# Reshaping a minibinder against chlorophyll synthase

A tryptophan on an N-terminal helix is the landmark of this site on chlorophyll synthase from Tetraselmis sp. GSL018. Beyond it stretches a largely hydrophobic surface, faced by a three-helix binder of 91 residues. All structures and binding outcomes here come from computation, and none from experiment.

Target sequence: MYGEQGAKWTTVLMTDIPQLLAAAYLLGFREQPAHAALVTACVLVQMVIQRRLLFHGDILDNDVAYMAQSNPFMCLAIYVVTVAVSGPR

Starting binder: PSNKELLDLLFEQMREQLLDMAENIDDPEEFLRGIRDKLEAIIPQLIYDFVDAADLSPEEKEKAAEFMLKKADKIFEIIDEIIEIEKAKKN

The two are predicted to dock like this:
């Protein structure tokens, strides 16, 4: 079975892939470079935080630190996507 | 950087994440197959829900969903490539 590492990777993939698809939509379909660049930066920062905190330390301590450091960037990414898709084209 | 360059960067970083995972999981092939099955079950609904919320005409919504499904297929291709790499290591 996958254990602690499997739980970490499931979390990472279930958070990263939807954000990547939203960024792809903004970059390729709507061609909104300012919003797309912000979402891209947020996703890249989350990936750095994931590599630093989830894969190199105790999963229990690092899960709390990961959420505290990563969640603001995830919230910002969600906010930027929401603004981008709710406004005029 | 161009929109294409940013998108290529995102997909390359996703590939790097999956490669890192493969080094840190005891049976990466089996884990990736499981994740692929979960994503196939979930991603189409997520894409349709996302596109439905967009301020687009019905025709534009269908095109947006098709676009995003094609990008999801690229993610599945990356996963499948890594599955094959990990399968080859077992032999």

Each mutant changes the binder and is compared with the template, the best design so far.

## Gln17Phe

Computed binding holds steady, and the template stays. In helix 1, glutamine hydrogen-bonds to target Gln50 and touches Trp9, Met47 and Arg51. The ring gives up that bond and Trp9 but reaches target Val12, Leu13 and Phe55, apparently an even trade.

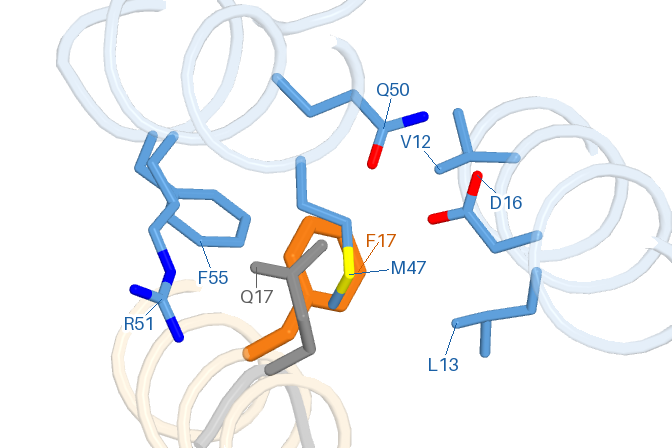
Gln17Phe, with the old side chain gray, the new one orange, and target residues including Met47, Gln50, Arg51 and Phe55 blue. These views use one predicted model apiece and draw its polar contacts as dashes; the description keeps to bonds found in a majority of the models.

## Phe67Lys

The modelled interaction gets far weaker, and the change is dropped. This helix 3 phenylalanine lies against target Ala24, Gly28 and Phe29, whereas lysine cannot be placed reliably. Small target residues probably leave room for a broad ring that a flexible, charged chain replaces poorly.

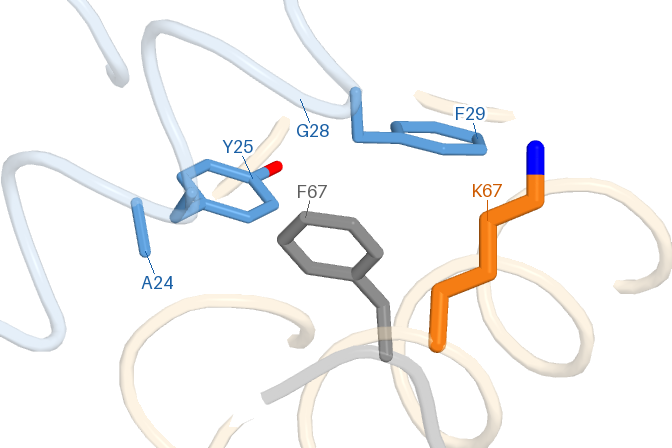
Phe67Lys beside target Ala24, Tyr25, Gly28 and Phe29.

## Asn3Glu/Met21Lys/Ile35Ser

Computed binding goes down sharply, so none is kept. In helix 1, Glu3 loses asparagine's hydrogen bond to the target Leu27 backbone, while Lys21 retains target Trp9 and bonds to Gln50. In helix 2, Ser35 only grazes target Leu13, where isoleucine covered Thr10 and Leu13. Lost hydrophobic cover may matter, but no change is isolated.

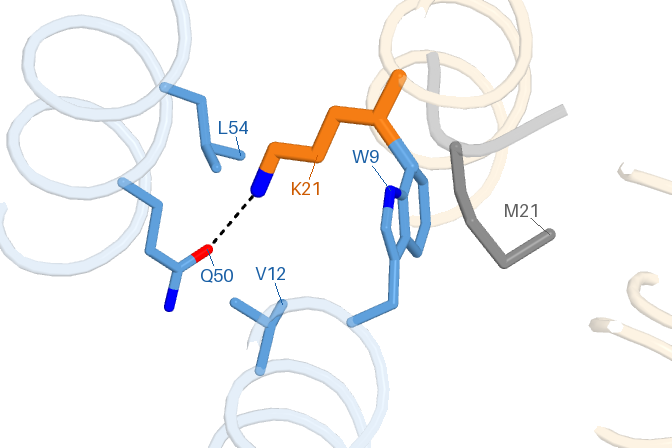
Met21Lys near target Trp9, Val12, Gln50 and Leu54.

## Glu60Gln

Predicted binding is unmoved, as is the template. Both side chains merely brush target Phe29, suggesting that this peripheral charge matters little.

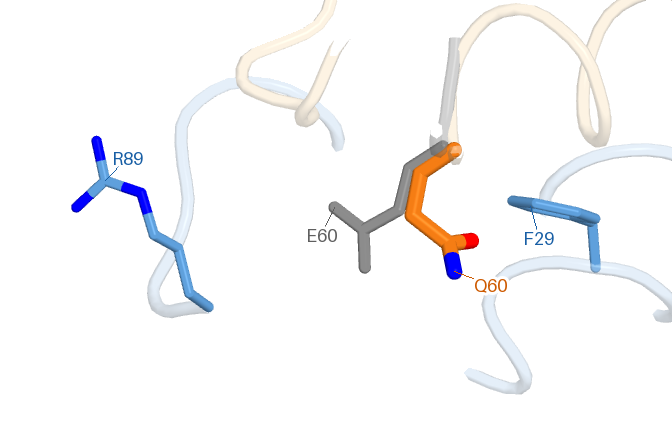
Glu60Gln near target Phe29 and Arg89.

## Phe31Val/Ile75Val

The modelled interaction gets stronger, and this mutant becomes the template. Val31, in helix 2, keeps target Tyr2 and Trp9 but loses Gly6 and a backbone hydrogen bond to Tyr2. Val75, in helix 3, keeps target Ile17 but releases Leu20 and Leu21.

Meanwhile, binder Gln17 and Met21 reach target Phe55, and Gln17 bonds to the target Met47 backbone. Smaller side chains may let the helices settle differently, though neither change can be credited alone.

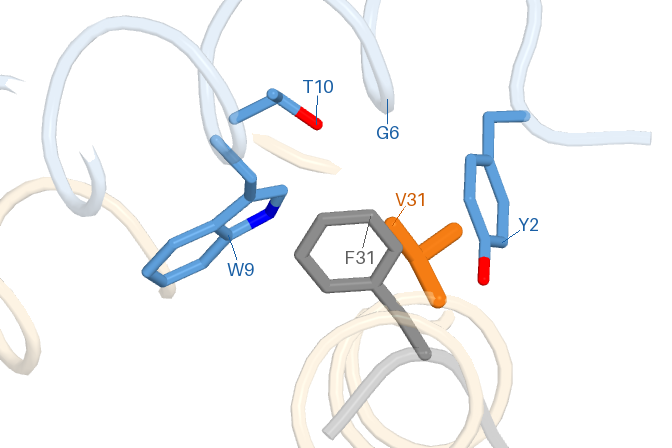
Phe31Val beside target Tyr2, Gly6, Trp9 and Thr10.

## Met21Gln

Computed binding stays level, and methionine remains. It touches target Lys8, Trp9, Val12 and Phe55, while glutamine keeps only Trp9 and hydrogen-bonds to Gln50. The bond may offset the lost packing.

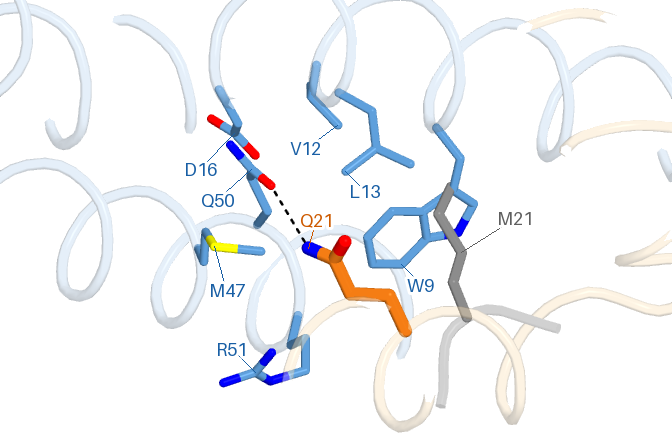
Met21Gln near target Trp9, Val12 and Gln50.

## Leu18Phe/Leu46Lys

This pair is expected neither to help nor to hurt, and is left behind. In helix 1, Phe18 keeps leucine's contact with target Leu13 and exchanges Trp9 for Ile17 and Met47. In helix 2, Lys46 rests on target Met14 and Pro18, which leucine only skimmed. Additional contact need not improve a prediction.

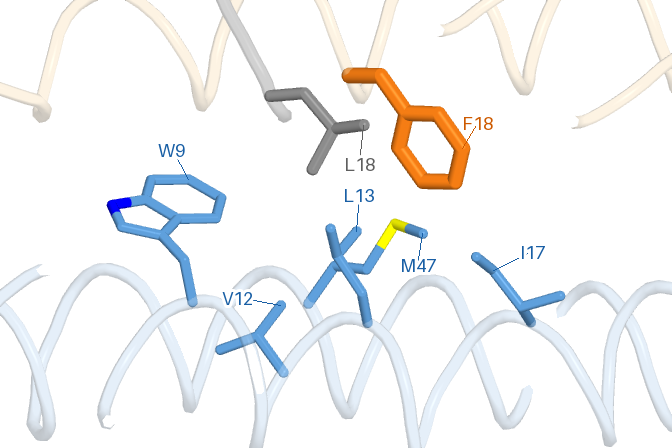
Leu18Phe among target Trp9, Leu13, Ile17 and Met47.

## Asp20Glu/Met21Tyr

Computed binding goes down, and the template stands. Glu20 preserves the helix 1 salt bridge to target Arg51 but leaves Phe55. Tyr21 touches target Trp9 and Leu13, giving up Lys8, Val12 and Phe55. The bulkier pair may unseat this helix, since binder Met14 and Gln17 also lose contacts.

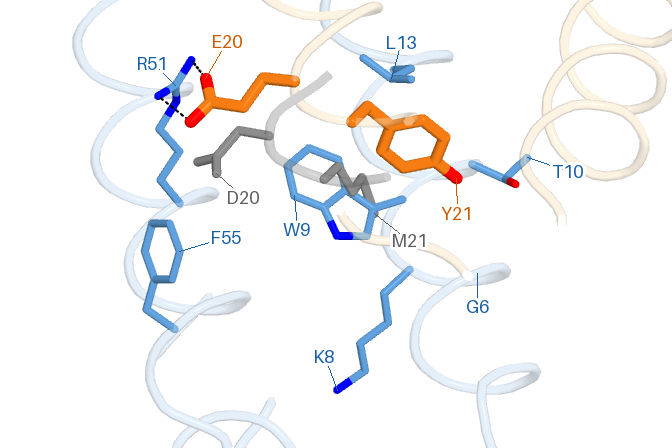
Asp20Glu/Met21Tyr near target Trp9, Leu13, Arg51 and Phe55.

## Lys71Val

This helix 3 change is expected to hurt badly and is discarded. Valine sits against target Leu21 and Ala24, which lysine hardly reaches. However, binder Phe67 loses target Tyr25, and binder Gln17 loses target Phe55 and its bond to Arg51. Valine branches at the β-carbon, which is unfavorable in helices and may disturb the fit here.

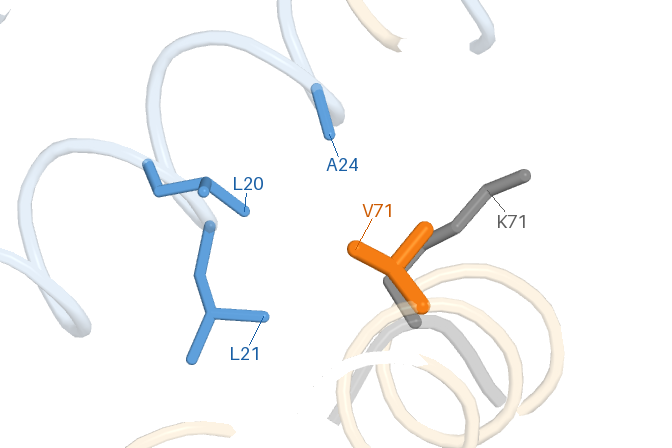
Lys71Val facing target Leu20, Leu21 and Ala24.

## Ile35Leu

The modelled interaction is about as strong as before, so isoleucine stays. Leucine keeps target Trp9 and adds Leu13, and either hydrophobic shape seems acceptable.

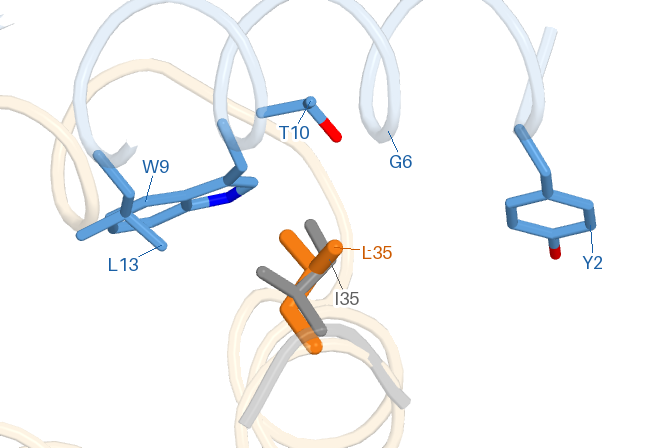
Ile35Leu near target Trp9, Thr10 and Leu13.

## Met21Gln/Ile42Val

Computed binding shows no real shift, and neither change is adopted. Gln21 again trades methionine's broad packing for hydrogen bonds, now to target Trp9 and Gln50. Position 42, in helix 2, makes only glancing contact with target Met14 either way.

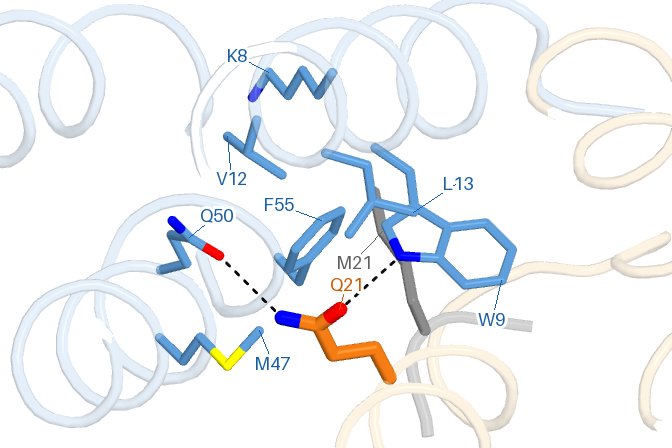
Met21Gln among target Trp9, Val12, Gln50 and Phe55.

## Ala54Val

Predicted binding is much the same, leaving the template in place. In the loop after helix 2, alanine grazes target Tyr25, whereas valine meets target Val85. That small hydrophobic contact appears to add little.

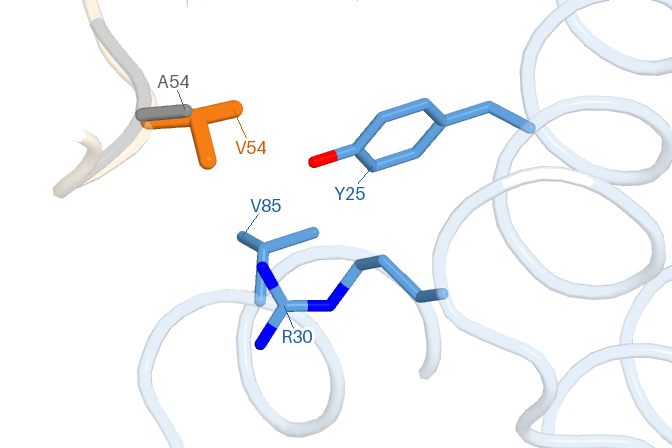
Ala54Val near target Tyr25, Arg30 and Val85.

## Lys71Thr

The modelled interaction gets weaker, so lysine is retained. Threonine makes firmer contact with target Leu21, but binder Phe67 again loses target Tyr25, and binder Gln17 loses target Phe55. Threonine shares valine's β-branch, supporting the inference that this shape fits poorly.

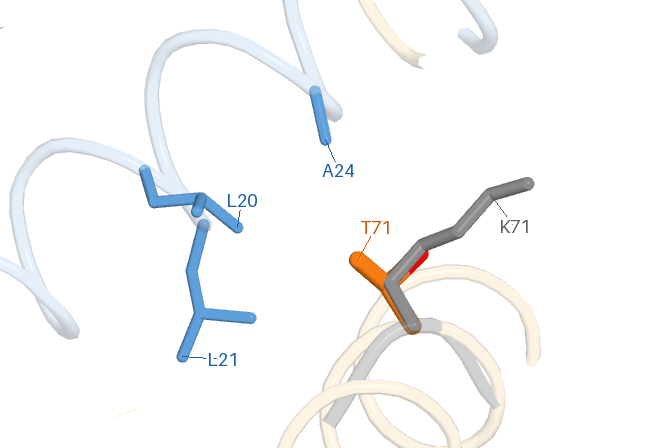
Lys71Thr facing target Leu20, Leu21 and Ala24.

## Leu9Phe

Computed binding is essentially unchanged, and the change is set aside. The ring leans from helix 1 onto target Leu44, which leucine scarcely met, so extra bulk seems tolerated but unrewarded.

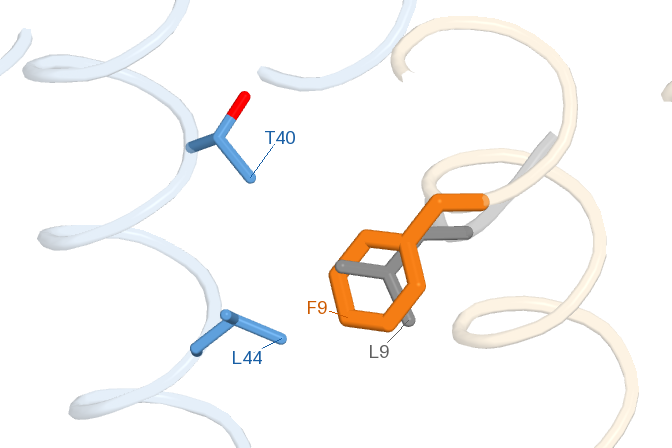
Leu9Phe beside target Thr40 and Leu44.

## Gln17Phe in the Phe31Val/Ile75Val background

Computed binding goes up, making this mutant the template. Glutamine had been hydrogen-bonding to target Gln50, Arg51 and the Met47 backbone. Phenylalanine instead nestles against those residues and Phe55, while binder Phe11 gains target Ala24 and binder Asn24 gains target His56.

The same change was neutral in the starting design. The valines may have repositioned the binder so that a ring fits better, which shows why a change can deserve retesting.

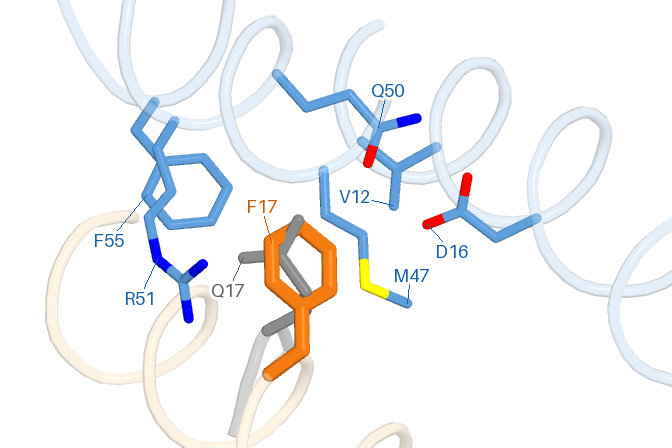
Gln17Phe among target Met47, Gln50, Arg51 and Phe55.

## Ala22Lys/Leu32Arg/Leu56Phe

The modelled interaction gets much weaker, and the trio is rejected. Ala22 in helix 1 and Leu32 in helix 2 both touch target Trp9, but their charged replacements find no lasting partner. In the loop, Phe56 meets target Phe29, where leucine brushed Tyr25 and Arg30. Binder Phe17 also loses target Gln50 and Phe55. Uncovering the tryptophan is a plausible cause, though the changes are not separated.

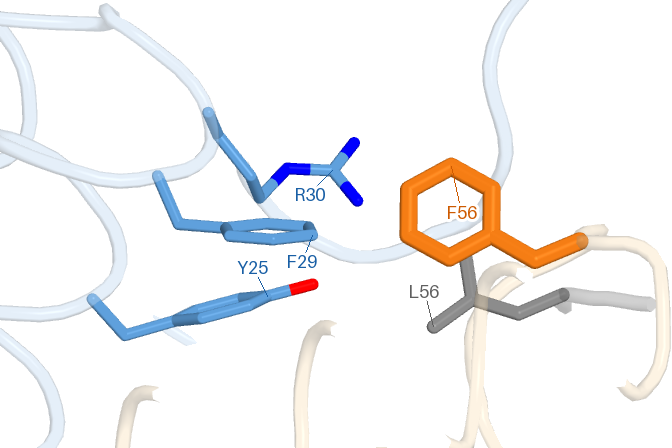
Leu56Phe near target Tyr25, Phe29 and Arg30.

## Ile35Leu/Ala54Val/Lys71Tyr

Together these are expected to help, and all are carried forward. Leu35 keeps target Trp9 and swaps Gly6 for Thr10. Val54 reaches target Val85, where alanine had no stable contact. Tyr71, like lysine, only skims target Leu21 and Ala24, while binder Ala64 gains target Tyr25.

Tyrosine lacks a β-branch, consistent with the earlier results at this position. The other changes were each neutral on an earlier template, but tyrosine is never tried alone, and the contacts leave the source of the gain unclear.

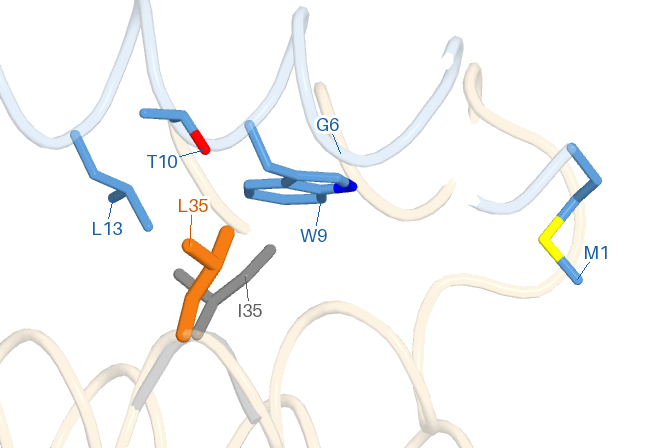
Ile35Leu beside target Gly6, Trp9, Thr10 and Leu13.

## The resulting design

The best design carries Gln17Phe/Phe31Val/Ile35Leu/Ala54Val/Lys71Tyr/Ile75Val. Its computed binding is far stronger than that of the starting binder, and its interface is predicted with confidence.

Final binder: PSNKELLDLLFEQMREFLLDMAENIDDPEEVLRGLRDKLEAIIPQLIYDFVDAVDLSPEEKEKAAEFMLKYADKVFEIIDEIIEIEKAKKN

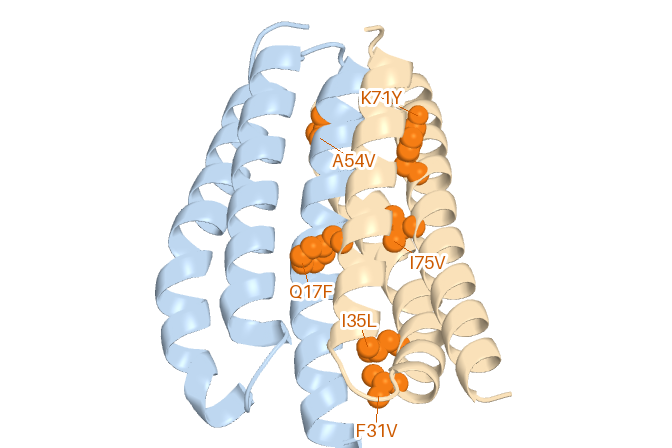
The final complex, with the target pale blue, the binder pale orange, and side chains that differ from the start as orange spheres.

## What this target wants from a binder

The predictions favor a long hydrophobic face with a few polar contacts. The clearest preference is for phenylalanine at binder position 67, against target Ala24, Tyr25, Gly28 and Phe29. With valines at binder positions 31 and 75, they also favor phenylalanine at 17, against target Met47, Gln50, Arg51 and Phe55.

Target Trp9 is best surrounded by uncharged side chains, here binder Met21, Ala22, Pro28, Val31, Leu32 and Leu35. Glutamine is tolerated at 21, and isoleucine at 35. The best design also retains the salt bridge from binder Asp20 to target Arg51 and the hydrogen bond from binder Asn3 to the target Leu27 backbone, though neither is tested alone.

The predictions argue against lysine at binder position 67 and β-branched residues at 71, where lysine or tyrosine is accommodated. Less certainly, since the evidence comes from combined changes, they disfavor new charges around target Trp9 and enlarging binder positions 20 and 21 together.